A nanobody on the regulatory protein RecX: how side chains meet a mixed surface

The site on this target poses a mixed chemical problem. Its helices offer greasy patches, with Ala65, Leu68, Ala109 and Phe110 among them, and a ridge of aromatic and polar residues that includes Tyr113, Trp114, Asn117, Gln120 and Phe121. Charge is scattered between them: Arg71 and Arg118 are positive, Glu116 is negative, and His70 sits on a loop beside Gly69. A binder has to bury hydrophobic side chains without leaving those polar and charged groups badly matched.

The target is the regulatory protein RecX from Chloroflexota, possibly one domain of it; RecX proteins are known as regulators of the recombinase RecA. Structures and outcomes here are all computed, the binding verdicts coming from modelled interfaces and not from measurements.

Target sequence: MPVVTAVEVQKRSKERVNIYLDGSYAFSLNIVDAASLRTGQSLSDSEIAAMRGEDAVVRAVDSAARFLGHRPRSVSEVRRNLKDKEFDAGIIDAAIERLERMGYLDDTAFAQYWVENRIQFKPLGSSALRFELRQKGISDAVIQHALADLNDQHGARQAAEPLLRRMRGTHRRTAWQKLSTTLARRGFAFEDVRAALDELFQDVEADDDTFFAGEDDDTEHEP

The binder is a nanobody, numbered sequentially along the chain shown rather than by an antibody scheme.

Starting binder sequence: QVQLVETGGGLVQAGGSLRLSCAASGRTIILLPIAWFRQAPGTEREFVALIEIFGSTSYADSVKGRFVISRDNDKNMAYLQMNSLKSEDTAIYYCGAGFSDDGYDYTDEDEYLYWGQGTQVTVSS

Modelled complex:
């Protein structure tokens, strides 16, 4: 059985130590995990493998925690992040399992967050939201649940309202066509676009019946 | 939807302490950064403190060393311990939660998804 011959703090990291077995470098550990090791101690191959495996999982969890610091992430996002940092697949699986048990990974909670974030900051229709959530690796069942109470007509109105305010004085038909095209590109279905724009246009005209250009105004502006 | 309710405000003499609470309902806050903002009459809301998902904290310069933000995910609560209060701390205090993006400008109130109704803190001389 190999014998610990040195435990040396790394030059670049005071939190990590190098373990020497039988005079040769063997592996590194976090200084806390190495605290029970001493020179002259024998370690079996299975003890060495277990120490290296646990250290790798701890490092993967710590890496994912930094990625999770500001917002929820999907399991797929964390898996890709850890893969890009070259953690082994078995280590990634173990890290994800720990994060799920601690409550820091939850695809249902992520999907709800994503939908609410988009409604408030980047209104999208249900089809675009479904596409984004699929790209994040969210299952169809979770997506269906997250979108269940979404009101696409209301979302379409919210997306269109600031854009319409900048179209004061334009032709009513032209404004409708431009907004309809924009909302379709944002993933809103035609029925919801039509309902939202009909309501919104009626509201701005009720507030100001000269909001849009009249036929006479267009005739005067077309030489 | 997350609903936030602030409590613990009131009248306190300068130099005194108060502890504000932010109770969340609807969903757990474990996946949400939590911040406190305040608004004095005639001003915009200003940033006070942030606690991130894994517990890292940030403070406005005007409150650093006097205020401590904390969270209790099991109780779905966040707290602001306010010590050494000054008259300029008088404001309505608001609890905000959840970033629109990665929270690069966490001092901007427009970065936050959810807000409480606020609780009044008045510091008398």
């Amino acid at each position: 059985m190999p014998v610990v011959t040195a435990v040396e703090v790394q030059k670049r990291s005071k939190e990590r130590v190098n373990i020497y077995l039988d005079g040769s470098y063997a592996f590194s550990l976090n200084i806390v995990d190495a605290a029970s090791l001493r020179t002259g101690q024998s370690l079996s191959d299975s003890e060495i493998a277990a120490m290296r495996g646990e250290d790798a999982v701890v490092r993967a969890v710590d890496s994912a925690a930094r990625f999770l610091g500001h917002r929820p992430r999907s399991v797929s996002e964390v898996r890709r992040n850890l893969k890009d940092k070259e953690f082994d697949a078995g280590i990634i699986d173990a890290a994800i399992e720990r994060l799920e048990r601690m409550g820091y990974l939850d695809d249902t909670a992520f999907a709800q967050y994503w939908v609410e974030n988009r409604i408030q900051f980047k209104p999208l229709g249900s089809s675009a939201l479904r596409f984004e959530l699929r790209q994040k690796g969210i299952s169809d069942a979770v997506i269906q649940h997250a979108l269940a109470d979404l009101n696409d007509q209301h979302g379409a109105r919210q997306a269109a309202e600031p854009l319409l305010r900048r179209m004061r004085g334009t032709h009513r038909r032209t404004a409708w066509q431009k907004l309809s095209t924009t909302l379709a590109r944002r993933g809103f279905a035609f029925e919801d676009v039509r309902a939202a724009l009909d309501e919104l246009f009626q509201d701005v005209e009720a507030d100001d019946d000269t909001f849009f250009a009249g036929e006479d105004d267009d005739t005067e502006h077309e030489p | 939807q997350v609903q936030l309710v602030e409590t613990g405000g009131g009248l306190v003499q300068a130099g005194g302490s108060l502890r504000l609470s932010c109770a969340a309902s609807g969903r757990t806050i474990i996946l949400l950064p939590i911040a406190w903002f305040r608004q004095a009459p005639g001003t915009e809301r200003e940033f006070v403190a942030l606690i991130e998902i894994f517990g890292s904290t940030s403070y406005a310069d005007s409150v650093k060393g006097r205020f401590v933000i904390s969270r209790d995910n099991d109780k779905n609560m966040a707290y602001l311990q306010m010590n050494s209060l000054k008259s300029e701390d008088t404001a309505i205090y608001y609890c905000g939660a959840g970033f629109s993006d990665d929270g690069y400008d966490y001092t901007d109130e427009d970065e936050y998804l959810y807000w409480g109704q606020g609780t009044q803190v008045t510091v008398s001389s």

In the starting model, binder Arg27 pairs with target Glu116, Ile30 and Leu31 lie against target Tyr104, and Phe54 fills a greasy patch formed by Ala65, Leu68 and Tyr104. Binder Glu52 and Asp102 both address target His70, while Leu113 and Tyr114 cover the helix around Tyr113 and Glu116.

The first candidate carries one mutation in CDR2, E52T, and it is predicted to be strongly damaging. Binder Glu52 hydrogen-bonds to target His70 and lies against it; with Thr52 the model no longer settles on a reliable placement. Threonine is shorter and uncharged, which probably costs the match to His70. The starting design remains the current lead.

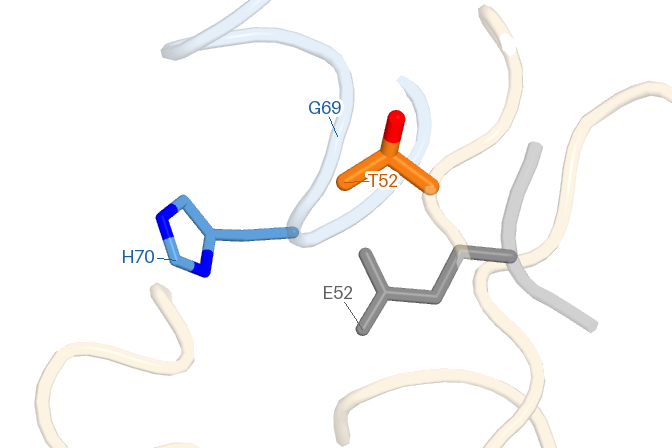
E52T beside target Gly69 and His70, with the old side chain gray, the new one orange and the target's residues blue. Here and below, any dashes link polar atoms that lie close in one sampled model; some don't hold up in repeat predictions, and the text doesn't count them.

In CDR1, I30N is predicted to be damaging, though less severely. Binder Ile30 rests on target Gly103 and Tyr104, and the asparagine version gives no trustworthy contacts there. A polar amide is likely a poor substitute for a hydrophobic side chain against that tyrosine. The lead is unchanged.

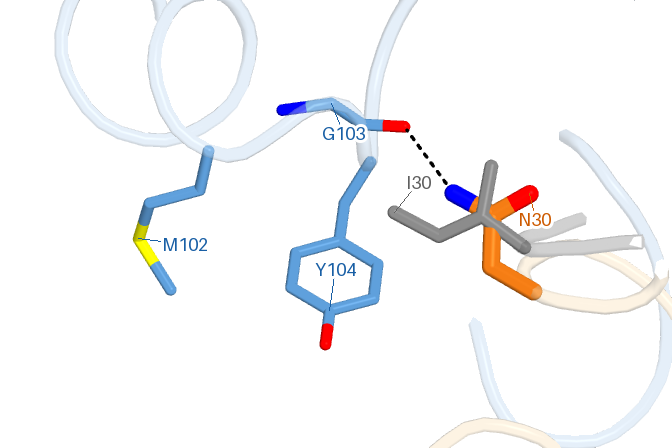
I30N beside target Met102, Gly103 and Tyr104.

Another candidate combines P33L, I53Y, F54Y and S100M, and the group is predicted to be strongly damaging. In the lead, binder Ile53 pairs backbone to backbone with target Gly69 and covers Arg71 and Tyr104, Phe54 fills its greasy patch, Ser100 meets Asn117 and Phe121, and Pro33 only grazes His70. None of the replacements is placed reliably. Bulkier side chains at 53 and 100 may not fit, but the group cannot say which mutation matters. The lead stays.

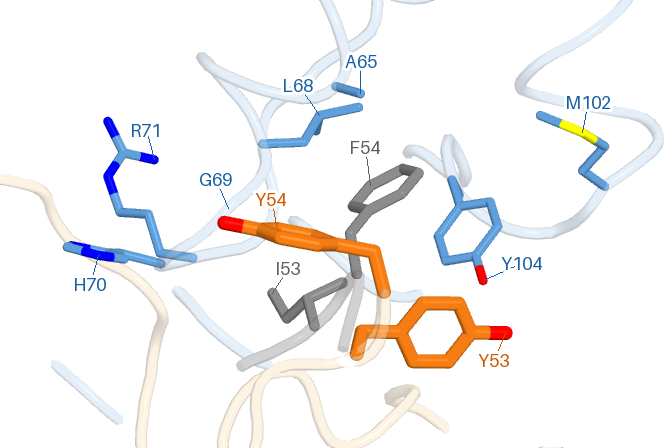
I53Y and F54Y, laid onto the earlier design's pose, near target Ala65, Leu68, Gly69, His70, Arg71, Met102 and Tyr104.

G103P, a single mutation in CDR3, is predicted to be advantageous, and it becomes the current lead. The contacts do not explain why: binder Gly103 has only a slight touch on target His70, and Pro103 has no lasting contact at all. Elsewhere, binder Leu32 gains target Tyr113, while Glu52 loses His70 and Ile53 loses its backbone pairing with Gly69. Proline is more rigid than glycine, so a steadier loop is one possible reason.

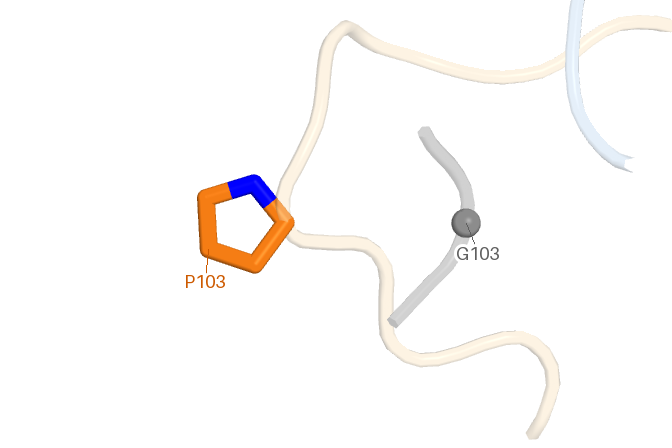
G103P, with the old binder laid onto the new pose; no target residue is close enough to be drawn.

On that lead, E52D, I53L, D101E and Y112F are made together, and the result is predicted to be strongly damaging. Binder Glu52 now lies on target Gly69, Ile53 covers Arg71 and Tyr104, Asp101 forms a salt bridge with Arg118, and Tyr112 lightly brushes Gln120 and Phe121. These are conservative swaps, yet the model loses a dependable pose. The contacts do not reveal which one is responsible, and the G103P design is kept.

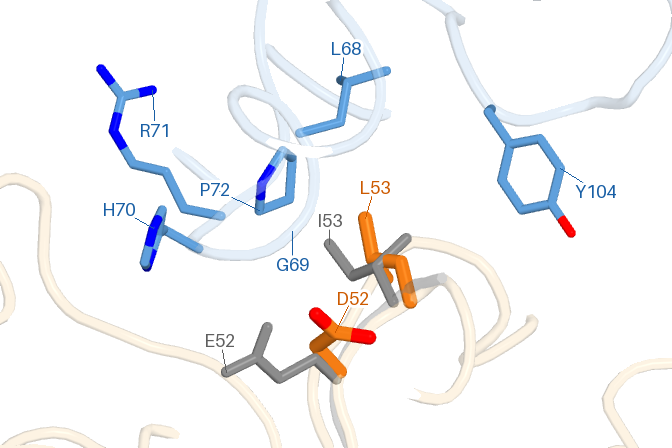
I53L and E52D near target Leu68, Gly69, His70, Arg71, Pro72 and Tyr104.

D101E returns in CDR3 with different partners, S100A, D110N and E111I, and this set is predicted to be advantageous. All four mutations join the lead. Binder Glu101 keeps the salt bridge to target Arg118, adds one to Lys136 and lies against Trp114; its extra length plausibly helps it reach them. Ala100 gives up the contact Ser100 had with Phe121, and positions 110 and 111 make only glancing contact with Phe121. The gain belongs to the set, since no mutation is tested alone.

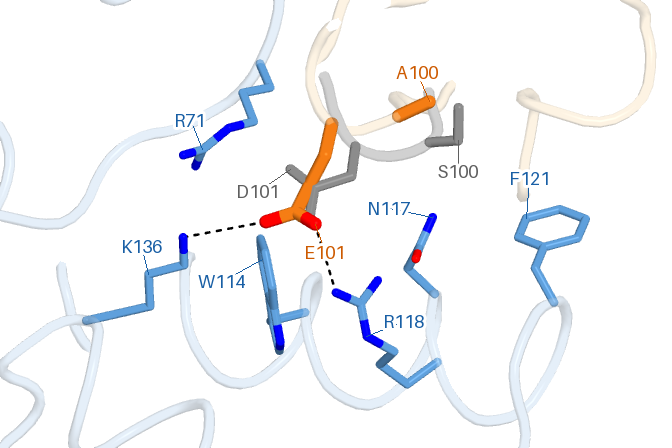
D101E and S100A near target Arg71, Trp114, Asn117, Arg118, Phe121 and Lys136.

L113H, alone, is predicted to be tolerated, with essentially no change. Binder Leu113 covers target Asn117, Gln120 and Phe121; His113 keeps only Gln120 but hydrogen-bonds to it. That polar contact may offset the lost hydrophobic cover. With no gain, Leu113 stays in the lead.

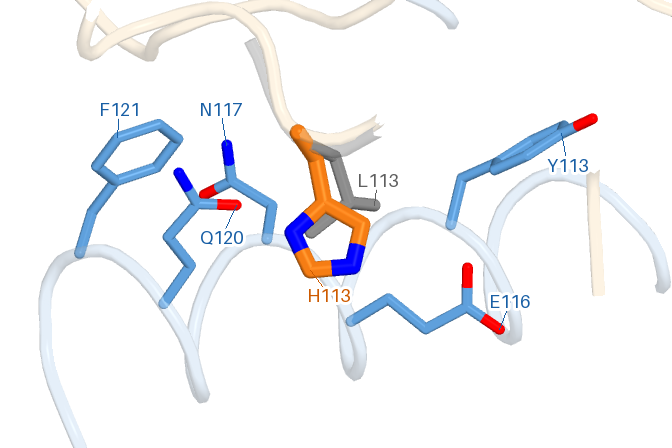
L113H near target Tyr113, Glu116, Asn117, Gln120 and Phe121.

The combination of R27T, Y104W and Y114L is predicted to be strongly damaging. In the lead, binder Arg27 bonds to target Gln112 and forms a salt bridge with Glu116, Tyr104 lies on His70, and Tyr114 covers Tyr113 and hydrogen-bonds to Glu116. No dependable contacts replace these. R27T and Y114L both remove groups that address Glu116, a plausible part of the loss, but the three effects cannot be separated. The lead holds.

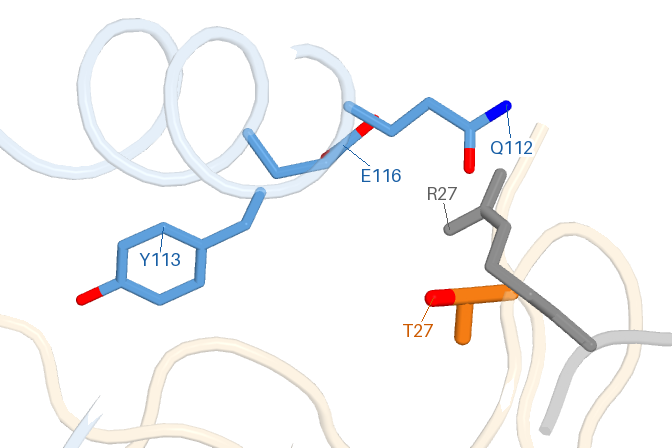
R27T near target Gln112, Tyr113 and Glu116.

L32A, F54Y, F99S and N110V come together in a candidate predicted to be strongly damaging. Binder Phe99 is a hub, touching target Arg71, Pro72, Tyr113, Trp114 and Asn117; Leu32 meets Tyr113, and Phe54 sits in its greasy patch. The variant has no reliable pose. Cutting Phe99 to serine removes a large aromatic surface, which likely hurts, though the other mutations may contribute. The lead is unchanged.

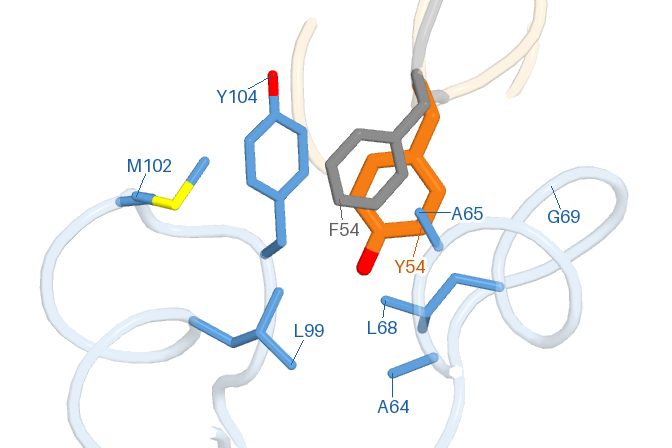
F54Y, laid onto the earlier design's pose, near target Ala64, Ala65, Leu68, Gly69, Leu99, Met102 and Tyr104.

R27F, L31M and Y106P, taken as a group, are predicted to be advantageous and enter the lead. Binder Phe27 gives up Arg27's bonds to target Gln112 and Glu116, keeping a light touch on Tyr113. Met31, however, spreads over Pro72, Tyr104, Asp106, Ala109, Phe110 and Tyr113, more than Leu31 reached. Its longer, flexible hydrophobic chain may account for some of the gain. Position 106 has no lasting contact before or after, so its share is unknown.

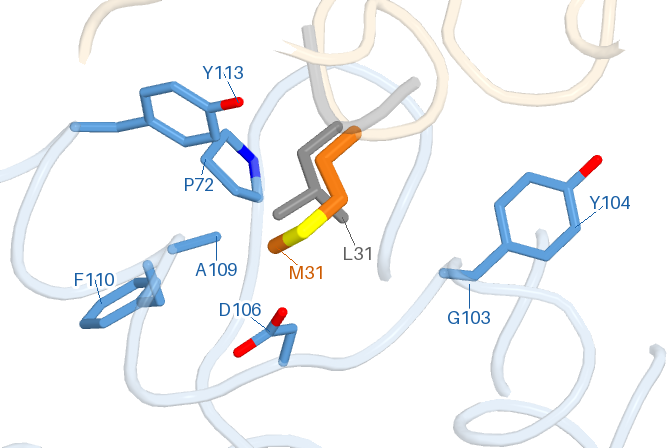
L31M near target Pro72, Gly103, Tyr104, Asp106, Ala109, Phe110 and Tyr113.

With F54S, Y104L and L113D, the prediction is strongly damaging. Binder Phe54 and Tyr104 lose their aromatic rings, over the greasy patch and target His70 respectively. Leu113, which covers target Tyr113, Glu116, Asn117 and Phe121, becomes an acid close to Glu116, where like charges probably repel. The pose is unreliable, the blame is shared, and the lead stays.

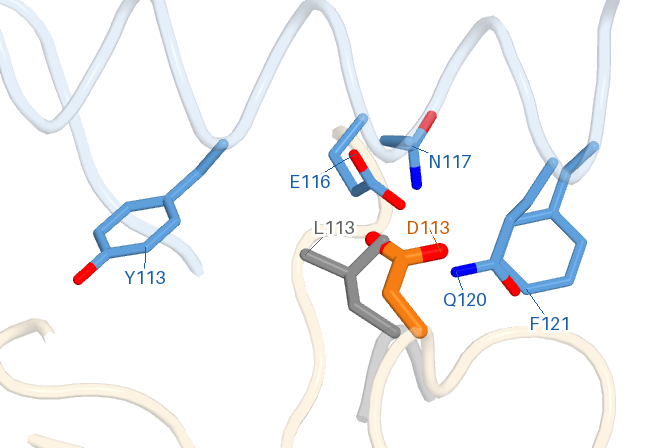
L113D, laid onto the earlier design's pose, near target Tyr113, Glu116, Asn117, Gln120 and Phe121.

D102Q, I111V and Y114L together are also predicted to be strongly damaging. Binder Asp102 hydrogen-bonds to target His70 and Tyr114 covers Tyr113 and Glu116; their replacements hold no lasting contact. Glu52 and Ile53 also lose their hold on Gly69. Replacing Asp102 removes a negative charge beside His70, a possible factor that this group cannot isolate. The lead is kept.

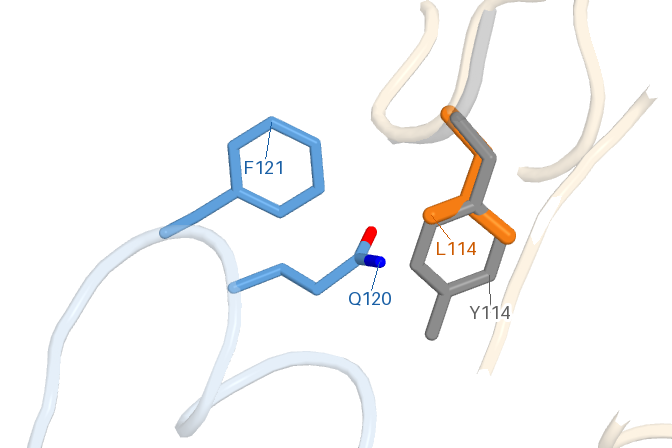
Y114L, with the old binder laid onto the new pose, near target Gln120 and Phe121.

Y104E, tested alone, is predicted to be damaging. Binder Tyr104 lies on target His70, and Glu104 does not. Binder Met31 also loses Phe110 and Tyr113, while Phe27 gains Ala109 and Gln112. Losing the tyrosine's broad surface is a likely cost, and the new contacts do not make up for it. Tyr104 stays in the lead.

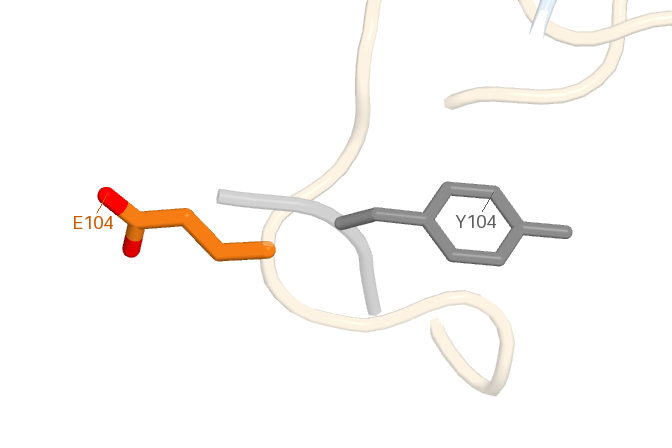
Y104E, with the old binder laid onto the new pose; no target residue is close enough to be drawn.

I30L, E101Y, L113I and Y114N form a group predicted to be strongly damaging. Binder Glu101 has its salt bridge with target Arg118, and tyrosine cannot supply that negative charge, a probable weakness. Ile30, Leu113 and Tyr114 also lose their dependable placements, so the fault cannot be pinned on one mutation. The lead remains.

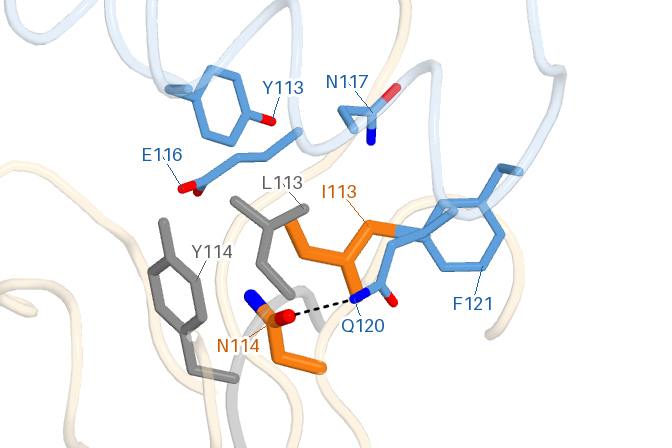
L113I and Y114N near target Tyr113, Glu116, Asn117, Gln120 and Phe121.

For I30A, D102E, Y104F and N110E, the prediction is again strongly damaging. Ala30 keeps only a faint touch on target Gly103 and Tyr104, probably because it is so small. Glu102 and Phe104 both lose His70, although one keeps its charge and the other its ring. Phe99 gains His70 without rescuing the candidate. The effects remain entangled, and the lead does not change.

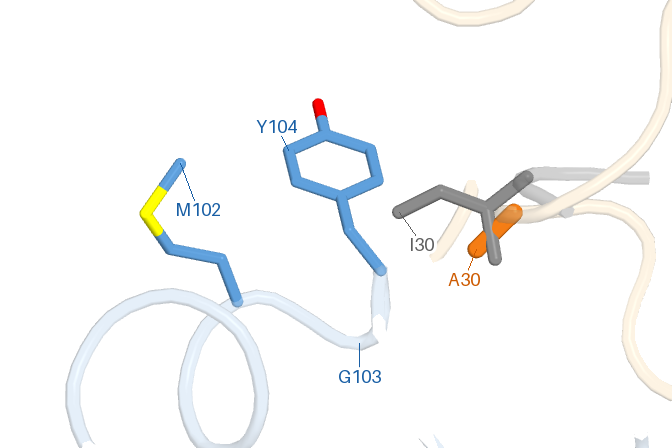
I30A near target Met102, Gly103 and Tyr104.

T28M, P33Y and E52Q together are predicted to be strongly damaging. Binder Thr28 bonds to target Tyr113 through its backbone, Pro33 lies on His70, and Glu52 covers Gly69 and His70. All three lose reliable placement. E52Q keeps the length but drops the charge, and Tyr33 is far bulkier than proline; either could contribute. The lead survives.

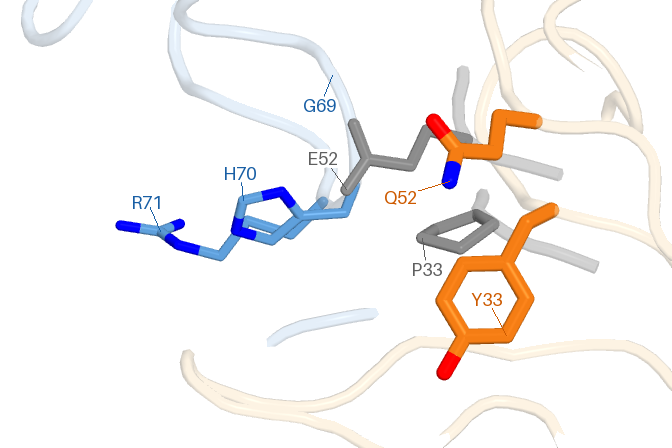
P33Y and E52Q near target Gly69, His70 and Arg71.

The best design is therefore the one carrying R27F, L31M, S100A, D101E, G103P, Y106P, D110N and E111I. Against the starting design it is predicted to be strongly advantageous.

Final binder sequence: QVQLVETGGGLVQAGGSLRLSCAASGFTIIMLPIAWFRQAPGTEREFVALIEIFGSTSYADSVKGRFVISRDNDKNMAYLQMNSLKSEDTAIYYCGAGFAEDPYDPTDENIYLYWGQGTQVTVSS

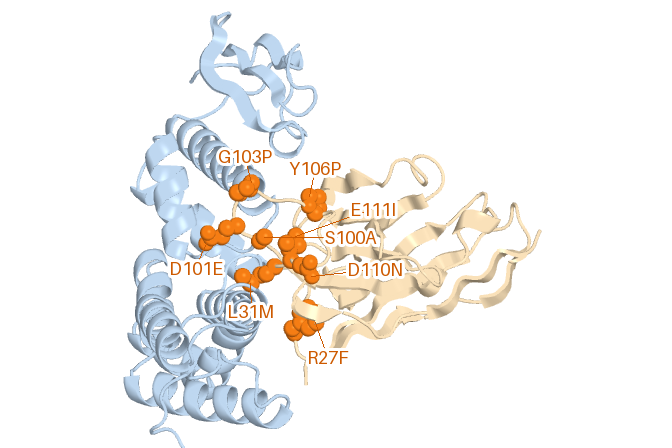
The whole final complex, target pale blue and binder pale orange, with the side chains that differ from the start as orange spheres.

What the predictions favor is a hydrophobic core with acids at its edge. Ile30 and Met31 in CDR1 cover target Tyr104, and Met31 extends to Phe110 and Tyr113. At position 30, asparagine alone is damaging; leucine and alanine appear only in failed groups. Phe54 suits the patch of Ala65, Leu68 and Tyr104, and tyrosine and serine there have only failed in company. Phe99, a large aromatic, spans Arg71 to Asn117.

Near His70, the predictions favor keeping Glu52, Asp102 and Tyr104. E52T and Y104E are each damaging alone, while the closer substitutes at all three positions were seen only in failed groups. Glu101 suits Arg118, though D101E appears in one improved group and one failed one. Leu113 tolerated histidine in an earlier lead, but an acid beside Glu116 looks risky. Tyr114 is best left in place, with the caution that its replacements were never tested alone.

The things to avoid are polar groups at Ile30, lost surface at Tyr104 and lost length or charge at Glu52. Changes away from direct contact still deserve a trial: G103P is predicted to help by itself, for reasons the contacts do not show.